User: How does an antibody grip a surface where lysines and glutamates crowd around a few hydrophobic side chains? That is the problem at this site on a DNA-binding ArsR family transcriptional regulator from Oceanotoga teriensis.

Target sequence: MLIINKNILKKLKAISHEERLNILKTLIKEPTCVCELNKNSNYSQPNLSKHLKILKDADIIDYKKEGNKVIYFIIDKKIIEVLKILSI

Starting antibody Fv: VH: QVQLVQSGGGVVQPRRSLRLSCAASGFDIEYDGLHWVRQAPGKGLEWVAVILGGLGDKYYADSVKGRFTVSRDNSKNTLYLQMNSLRAEDTSVYYCARPGYDDEGRPLSYNALDTWGQGTLVTVSS VL: QPVLTQPPSASGSPGQRVTISCSGSSSNIGSRDVNWYQQLPGTAPKLLIYSDNKRPSGVPDRFSGSKSGTSASLAISGLQSEDEAVYYCAARDRSLGPALVFGGGTKLTVL

Predicted complex (target, then binder):
Amino acid sequence: MLIINKNILKKLKAISHEERLNILKTLIKEPTCVCELNKNSNYSQPNLSKHLKILKDADIIDYKKEGNKVIYFIIDKKIIEVLKILSI
Amino acid sequence: QVQLVQSGGGVVQPRRSLRLSCAASGFDIEYDGLHWVRQAPGKGLEWVAVILGGLGDKYYADSVKGRFTVSRDNSKNTLYLQMNSLRAEDTSVYYCARPGYDDEGRPLSYNALDTWGQGTLVTVSS
Amino acid sequence: QPVLTQPPSASGSPGQRVTISCSGSSSNIGSRDVNWYQQLPGTAPKLLIYSDNKRPSGVPDRFSGSKSGTSASLAISGLQSEDEAVYYCAARDRSLGPALVFGGGTKLTVL
Repeated sequence: MLIINKNILKKLKAISHEERLNILKTLIKEPTCVCELNKNSNYSQPNLSKHLKILKDADIIDYKKEGNKVIYFIIDKKIIEVLKILSI
Repeated sequence: QVQLVQSGGGVVQPRRSLRLSCAASGFDIEYDGLHWVRQAPGKGLEWVAVILGGLGDKYYADSVKGRFTVSRDNSKNTLYLQMNSLRAEDTSVYYCARPGYDDEGRPLSYNALDTWGQGTLVTVSS
Repeated sequence: QPVLTQPPSASGSPGQRVTISCSGSSSNIGSRDVNWYQQLPGTAPKLLIYSDNKRPSGVPDRFSGSKSGTSASLAISGLQSEDEAVYYCAARDRSLGPALVFGGGTKLTVL
């Protein structure tokens, strides 16, 4: 019997979106503030916040507040390796 | 425990080549932006190049573009700077540097260089 | 080419407070984090201040940073002889991507 880890399934669902993949491509390069993520996307700030929350709730990314800036970074190195294998 | 140990400097003639090495320990170089910064004798700091995390996008100062190449070997955990067509004005101490992390393991900032190598002198003279 | 301007030198007596300025533009200091580095003679630079006003672990609280508009300032209170060094500000610029721009450095002399 094949058992699927629900945490892994949540992560796979979280990365299965074009805009969330674009966010991850930026964050794999370096930690990035919300202001910079907005400049490189096709979405408004409310939509960006929704996508960031989905990725954070899946434990793929986290953030740190630095004064009035919010800096996001990747915490799941396995997801980085998956993205590299898939040539994303 | 995070450490950057440099090697590969020396005295070379103009128009020759030299490769600098920067061996990392305590972290995987694949996931961080890694910088080269140089300092000519008696002068200030000058940013030279970076290789970004993950895909390894590379950026260069205009003064070295087309002559220098930054690269990394993830299996050796080592950063390189290949310097071709060297000129007298390239004479400098070269540093490799890495962004820092706080006590909780979170990044300090995307441009705050906290770990520095010891520096490698490159002298270009005829 | 963006420029961060620092005075070439500064001085103070032990126990006094000294400030070092760093002047830029809206495309760098005005919109991006300012970091400060200390370089003691013959050594690699050391990160002293990041994100305008934060201290890394191990940096004494007599070092402080601030920013207003397009200018940043490093303040050193309770000046000590070991503070004699060259101090650099640094920031990114909107026109240069991930490149770093360093100020020209300020040589601090403790009298």

Reply: It has to cover the hydrophobic patches while finding partners for charges of both signs. Every structure and binding change here is a computational prediction, not a measurement. HC and LC mark the antibody's heavy and light chains, each numbered sequentially.

User: The first mutant combines HC Asp114Gly and LC Arg32Tyr. Asp114 has no stable target contact, while Arg32 forms a salt bridge with target Glu36 but sits near target Lys39. Is it predicted to bind less well than the starting reference?

Reply: No, about as well, so the reference stays. LC Tyr32 only grazes target Glu36 and Lys69, and HC Leu55 gains contact with target Lys84. Losing an attraction and a repulsion together may roughly cancel out.

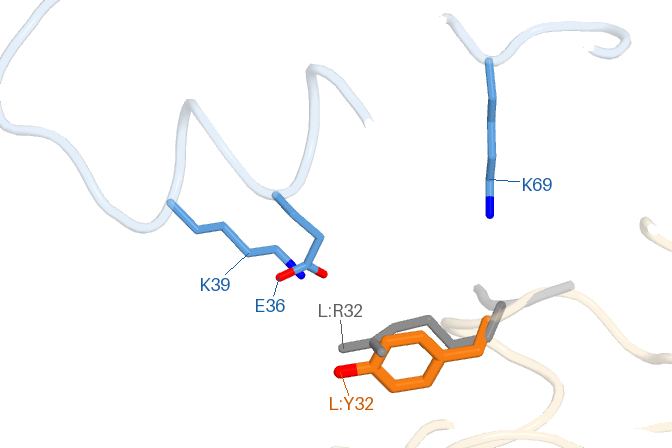
LC Arg32Tyr beside target Glu36, Lys39 and Lys69, with the old side chain gray, the new one orange and target residues blue. Here and below, any dashes link polar atoms that lie close in one sampled model; the text follows the consensus of the predictions, so the two can differ.

User: HC Pro99Leu and HC Glu104Arg replace two CDR-H3 residues without steady target contacts. Does the target get a stronger partner?

Reply: No, the prediction is a far weaker one, with no reliable binding orientation. Arg104 might be repelled by nearby target Lys64, but this pair cannot isolate the cause.

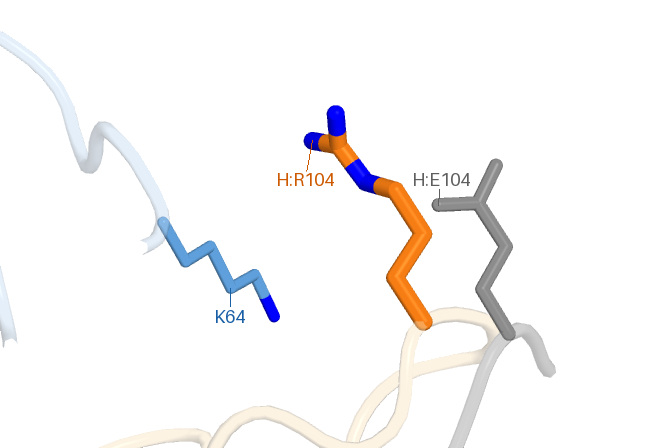
HC Glu104Arg near target Lys64, with the mutant overlaid on the reference pose.

User: LC Arg32Tyr again removes the bridge to target Glu36, now with LC Asp52Asn, at a position lacking stable contacts. True or false: this mutant no longer binds as well as the reference.

Reply: True, it is predicted to bind less well and is dropped. Its placement on the target is uncertain, so no contacts explain the loss.

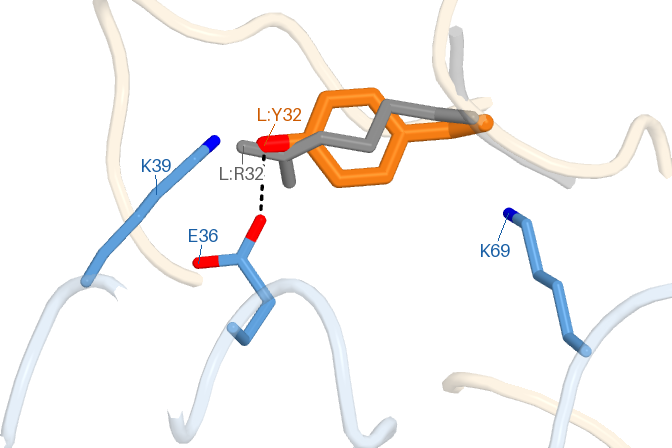
LC Arg32Tyr with target Glu36, Lys39 and Lys69.

User: LC Leu100Tyr changes a CDR-L3 residue with no lasting hold on the target. Is it an upgrade or a downgrade?

Reply: A predicted upgrade, and it becomes the reference. The tyrosine makes no steady contact either, although HC Leu55 now rests against target Lys84. The effect may be indirect, perhaps through how the loops sit together.

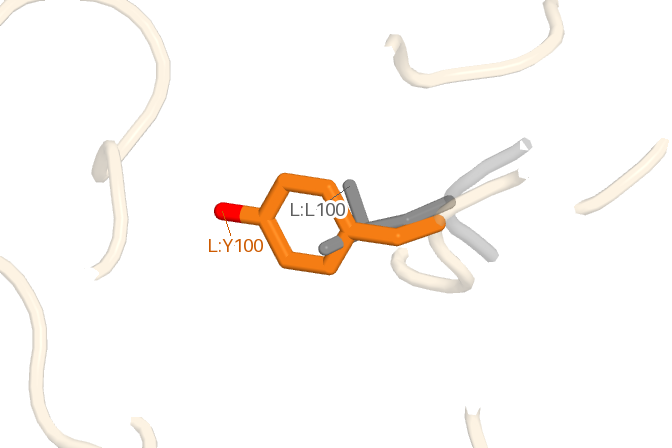
LC Leu100Tyr, with no target residue close enough to draw.

User: Now take HC Gly54Ala with HC Pro99Leu. Gly54 brushes target Ile28, Ile80 and Lys84, and Pro99 has no regular partner. Would this mutant bind less well?

Reply: No, it is predicted to bind better, and both substitutions join the reference. HC Ala54 nestles against target Ile28 and Lys84, and HC Leu99 against target Pro31. HC Leu52 also reaches target Glu30, and HC Leu55 target Ile28. Added nonpolar contact probably helps, though the credit cannot be divided. Since Leu99 is tolerated here, HC Glu104Arg looks the likelier cause of the earlier loss.

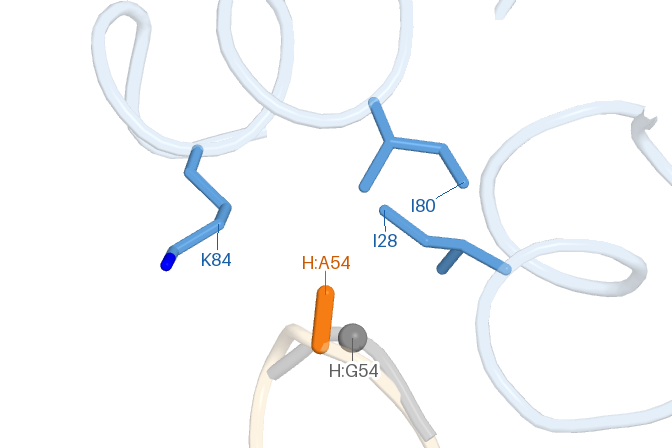
HC Gly54Ala among target Ile28, Ile80 and Lys84.

User: Does LC Asp52Asn alone, where the aspartate still has no stable contact, give the target a stronger partner?

Reply: No, an equivalent one in the model, so it is not kept. The asparagine does not engage the target either, suggesting that this charge matters little in this background.

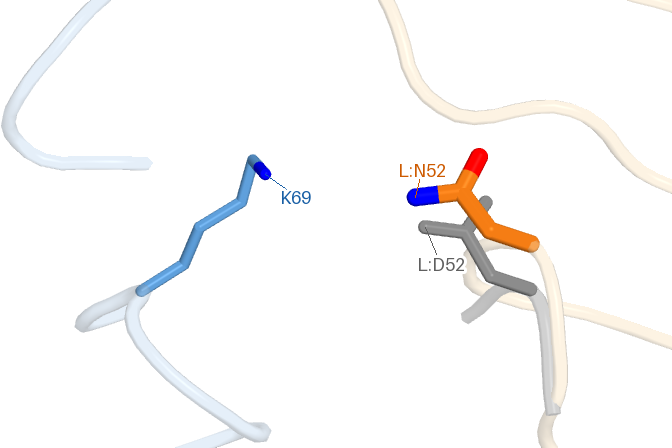
LC Asp52Asn near target Lys69.

User: HC Leu99 lies against target Pro31, and HC Leu108 skims target Lys64 and Glu66. True or false: with HC Leu99Phe and HC Leu108Phe, binding falls below the reference.

Reply: True, predicted binding is weaker, and both leucines stay. Phe99 meets target Glu30 instead of Pro31, while Phe108 remains marginal. HC Tyr101 and Tyr110 pick up target Pro31, and Tyr110 also target Thr32, but HC Leu52 loses target Glu30. The larger rings may rearrange the loop into a poorer fit despite the new contacts.

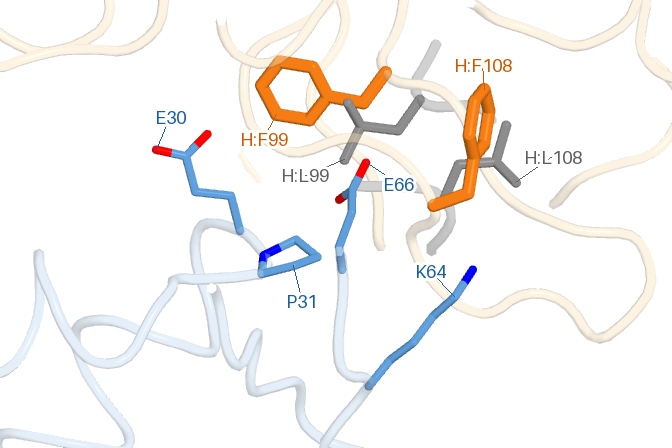
HC Leu99Phe and HC Leu108Phe with target Glu30, Pro31, Lys64 and Glu66.

User: HC Gly53 shares a backbone-to-backbone hydrogen bond with target Lys29, and HC Leu55 leans on target Ile28 and Lys84. Is HC Gly53Phe with HC Leu55Asp an upgrade or a downgrade?

Reply: A large predicted downgrade, with no dependable pose, so it is discarded. A ring may not fit where the backbones approach so closely, and aspartate would put a charge against an isoleucine. Either could be responsible.

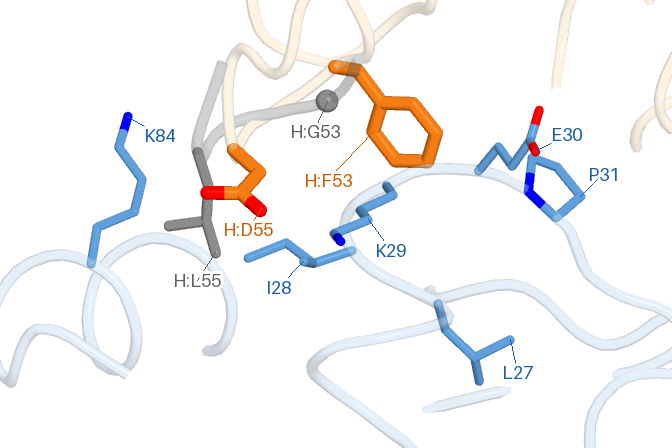
HC Gly53Phe and HC Leu55Asp beside target Leu27 through Pro31 and Lys84.

User: HC Glu30 bridges to target Lys84 while lying near the like charge of target Glu81, and HC Ala54 contacts target Ile28 and Lys84. Would HC Glu30Asn with HC Ala54Trp bind less well?

Reply: Yes, far less well by prediction, and the reference holds. Trp54 spreads over target Ile28, Ile80, Glu81 and Lys84, but Asn30 has no steady contact, HC Leu52 loses target Glu30, and HC Leu55 loses target Lys84. The missing salt bridge, crowding by tryptophan, or both may outweigh the extra coverage.

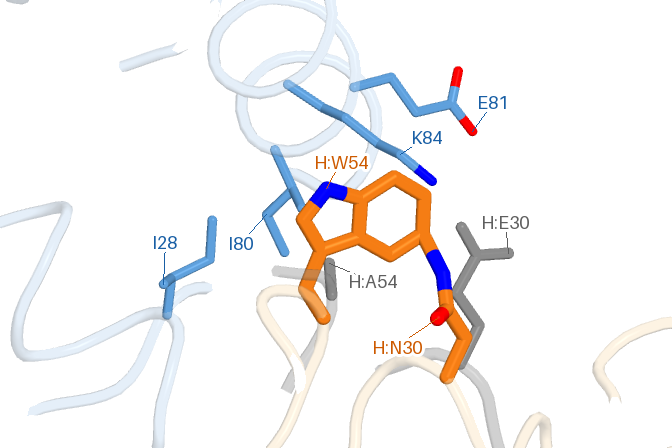
HC Ala54Trp and HC Glu30Asn with target Ile28, Ile80, Glu81 and Lys84.

User: HC Glu30Ser replaces that same bridging glutamate, and HC Leu52Ile alters a residue lying on target Lys29 and Glu30. Do they make a stronger partner?

Reply: No, a much weaker one is predicted, and neither is kept. Ile52 retains both contacts, and HC Ala54 gains a backbone hydrogen bond with target Ile28, but Ser30 holds nothing steadily. Both mutants that replace HC Glu30 fare badly, which suggests that its salt bridge matters, although neither tests it alone.

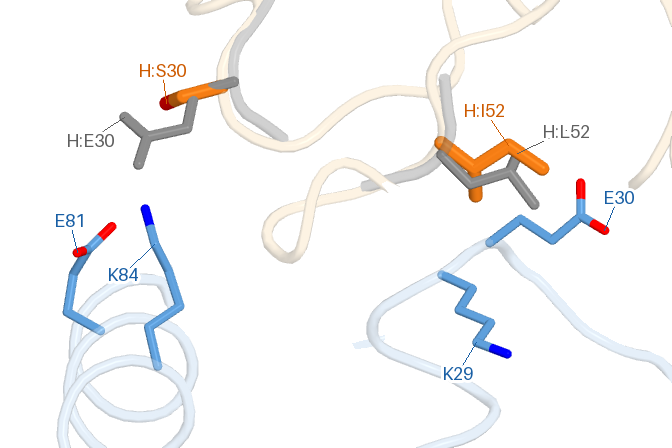
HC Leu52Ile and HC Glu30Ser with target Lys29, Glu30, Glu81 and Lys84.

User: HC Leu52Tyr changes the leucine on target Lys29 and Glu30, and HC Leu108Pro the one skimming target Lys64 and Glu66. True or false: this mutant no longer matches the reference.

Reply: True, its computed binding is far worse, and it is set aside. No trustworthy pose emerges. Tyrosine may be too bulky, or proline may distort CDR-H3 by restricting its backbone.

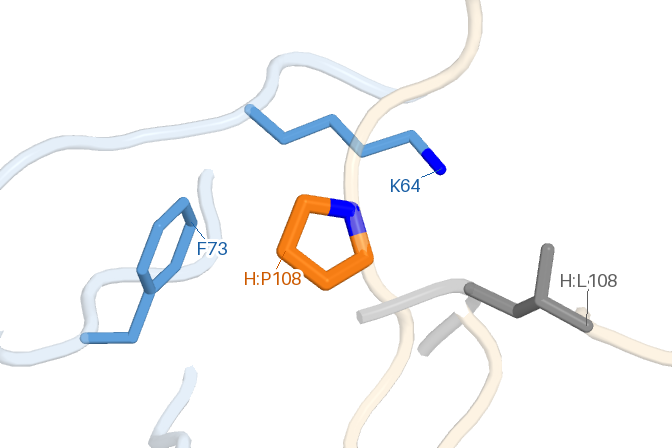
HC Leu108Pro near target Lys64 and Phe73, overlaid on the reference pose.

User: HC Tyr31 lies across target Lys77 and Ile80 and hydrogen-bonds to target Glu81. Is HC Tyr31Glu, with HC Leu52Ile at the contact with target Lys29 and Glu30, an upgrade or a downgrade?

Reply: A steep downgrade in the model, leaving the reference unchanged. The complex cannot be placed with confidence. Glutamate would remove the ring and face another acid, a plausible penalty. However, Ile52 appears in two poor mutants, so its branching near the backbone may also contribute.

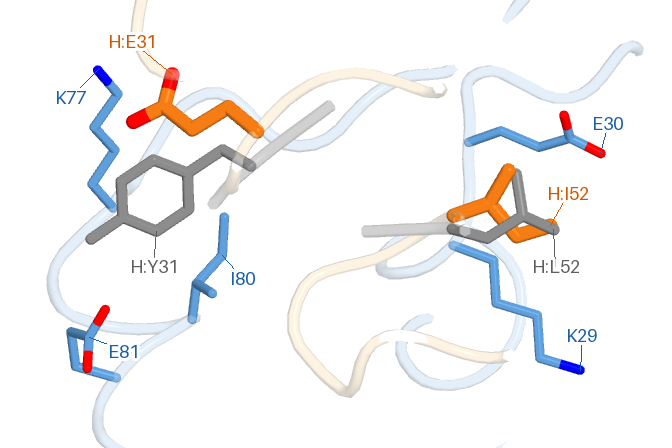
HC Tyr31Glu and HC Leu52Ile overlaid on the reference pose, with target Lys29, Glu30, Lys77, Ile80 and Glu81.

User: HC Tyr59 just reaches target Lys29. LC Asp33 presses against target Lys69 and forms a salt bridge with it, close to target Glu66. Would HC Tyr59Gln with LC Asp33Tyr bind less well?

Reply: No, it is expected to bind about as well, and the reference stays. Gln59 has no stable contact. Tyr33 lies against target Glu66 and Lys69 and hydrogen-bonds to their backbones. HC Tyr110 gains target Ile71, while LC Ser51 loses a hydrogen bond to target Glu66 and HC Leu52 loses target Glu30. The gains and losses seem to balance.

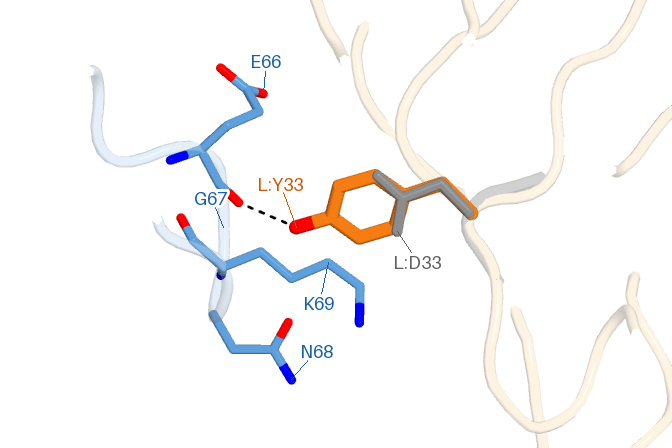
LC Asp33Tyr beside target Glu66, Gly67, Asn68 and Lys69.

User: HC Leu99Glu replaces the leucine on target Pro31, and LC Asp33Pro the aspartate paired with target Lys69. Is this a stronger partner?

Reply: No, a far weaker one by prediction, with no convincing pose, so it is dropped. Burying glutamate against target Pro31 is probably costly, and LC Pro33 would give up the salt bridge without offering tyrosine's hydrogen bonds.

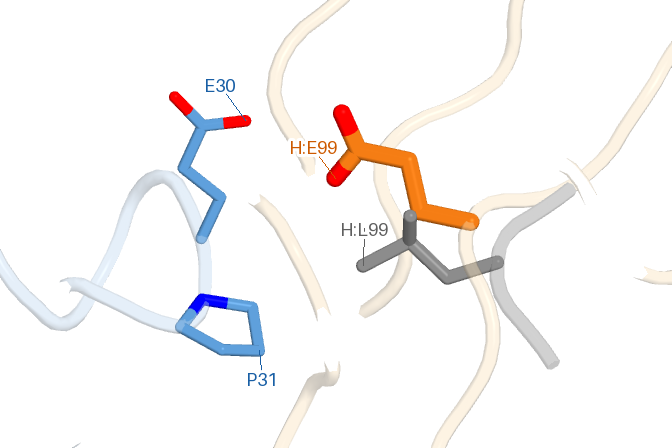
HC Leu99Glu near target Glu30 and Pro31, overlaid on the reference pose.

User: HC Tyr31Phe keeps the ring that lies on target Lys77 and Ile80 but removes the hydroxyl. True or false: it no longer binds as well as the reference.

Reply: True, modelled binding is weaker, so tyrosine stays. Phe31 preserves both packing contacts but loses the hydrogen bond to target Glu81, and HC Leu52 slips off target Glu30. As a single substitution, this points to the hydroxyl being useful, probably through that bond.

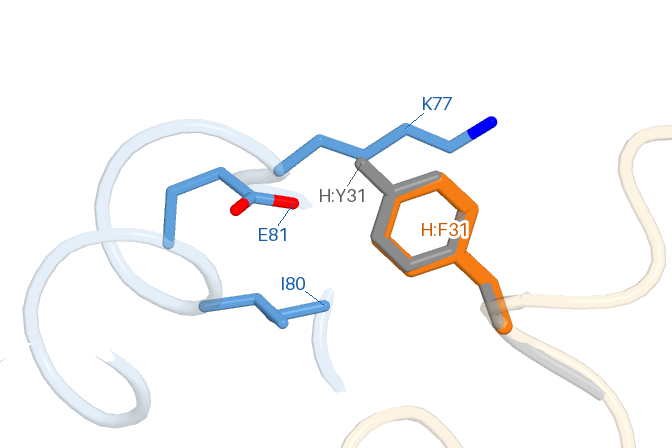
HC Tyr31Phe with target Lys77, Ile80 and Glu81.

User: HC Gly33Ala and HC Leu34Met alter CDR-H1 residues without consistent target contacts. Upgrade or downgrade?

Reply: A computed upgrade, and the new reference. Ala33 lightly touches target Lys29 and Glu30, Met34 has no steady contact, and HC Leu52 loses target Glu30. These contacts do not explain the gain, though better internal support for the loop is possible.

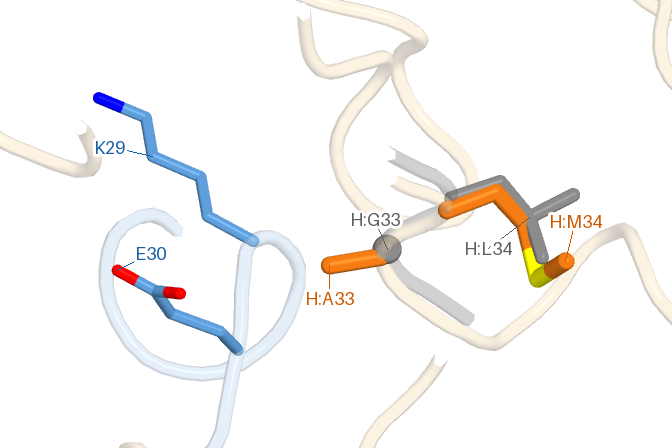
HC Gly33Ala and HC Leu34Met near target Lys29 and Glu30.

User: HC Asp32Glu and HC Asp114Gly replace two aspartates that also lack stable target contacts. Would this mutant bind less well?

Reply: No, it is predicted to bind better and becomes the reference. Neither new residue engages the target steadily, but HC Asp28 gains a salt bridge with target Lys77. LC Arg94 gains one with target Glu36, while approaching the like charge of target Lys39. Small loop shifts may bring these pairs together, though neither substitution can be credited alone.

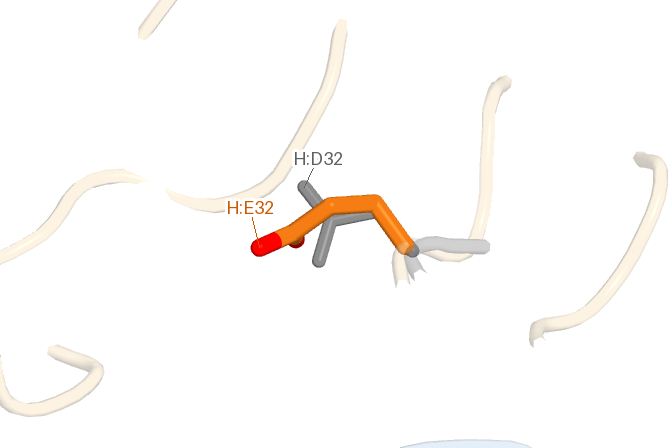
HC Asp32Glu, with no target residue near enough to draw.

User: Which design comes out best overall, and what does this target want from a binder?

Reply: The current reference, which is predicted to bind far better than the start and has a confidently modelled interface. It carries LC Leu100Tyr and HC Asp32Glu, Gly33Ala, Leu34Met, Gly54Ala, Pro99Leu and Asp114Gly.

Final sequence: VH: QVQLVQSGGGVVQPRRSLRLSCAASGFDIEYEAMHWVRQAPGKGLEWVAVILGALGDKYYADSVKGRFTVSRDNSKNTLYLQMNSLRAEDTSVYYCARLGYDDEGRPLSYNALGTWGQGTLVTVSS VL: QPVLTQPPSASGSPGQRVTISCSGSSSNIGSRDVNWYQQLPGTAPKLLIYSDNKRPSGVPDRFSGSKSGTSASLAISGLQSEDEAVYYCAARDRSLGPAYVFGGGTKLTVL

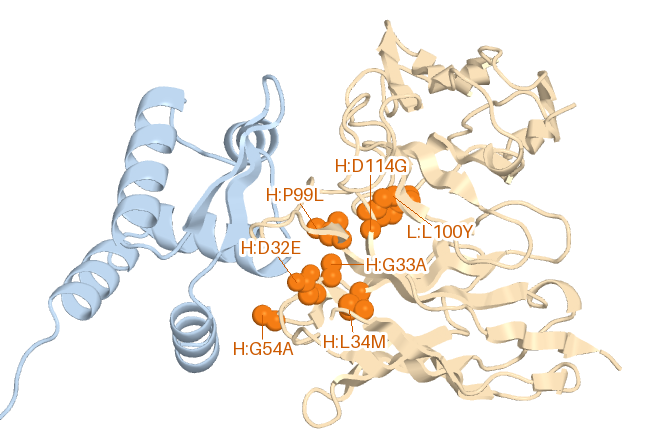
The final complex, with the target pale blue, the binder pale orange and side chains that differ from the start as orange spheres.

The predictions favor modestly sized nonpolar residues along target Ile28 to Pro31: leucine at HC 52, 55 and 99, alanine at HC 54, and glycine at HC 53, where the backbones pair. HC Arg106 and Pro107 cover target Phe73. HC 31 is best served by tyrosine, with its ring on target Lys77 and Ile80 and its hydroxyl toward target Glu81.

Around these contacts, the favored design pairs opposite charges. HC Asp28, Glu30, Asp57 and Asp102 meet target Lys77, Lys84, Lys29 and Lys64, respectively, and LC Arg92 and Arg94 meet target Glu30 and Glu36. LC Asp33 pairs with target Lys69, although tyrosine appears tolerated there. Positions outside direct contact, such as LC 100, can also help.

The predictions argue against losing the HC Tyr31 hydroxyl. With less certainty, because the substitutions come in pairs, they also disfavor removing HC Glu30, putting aromatic bulk at HC 52, 53, 54 or 99, placing acids at HC 31, 55 or 99, and introducing proline at HC 108 or LC 33.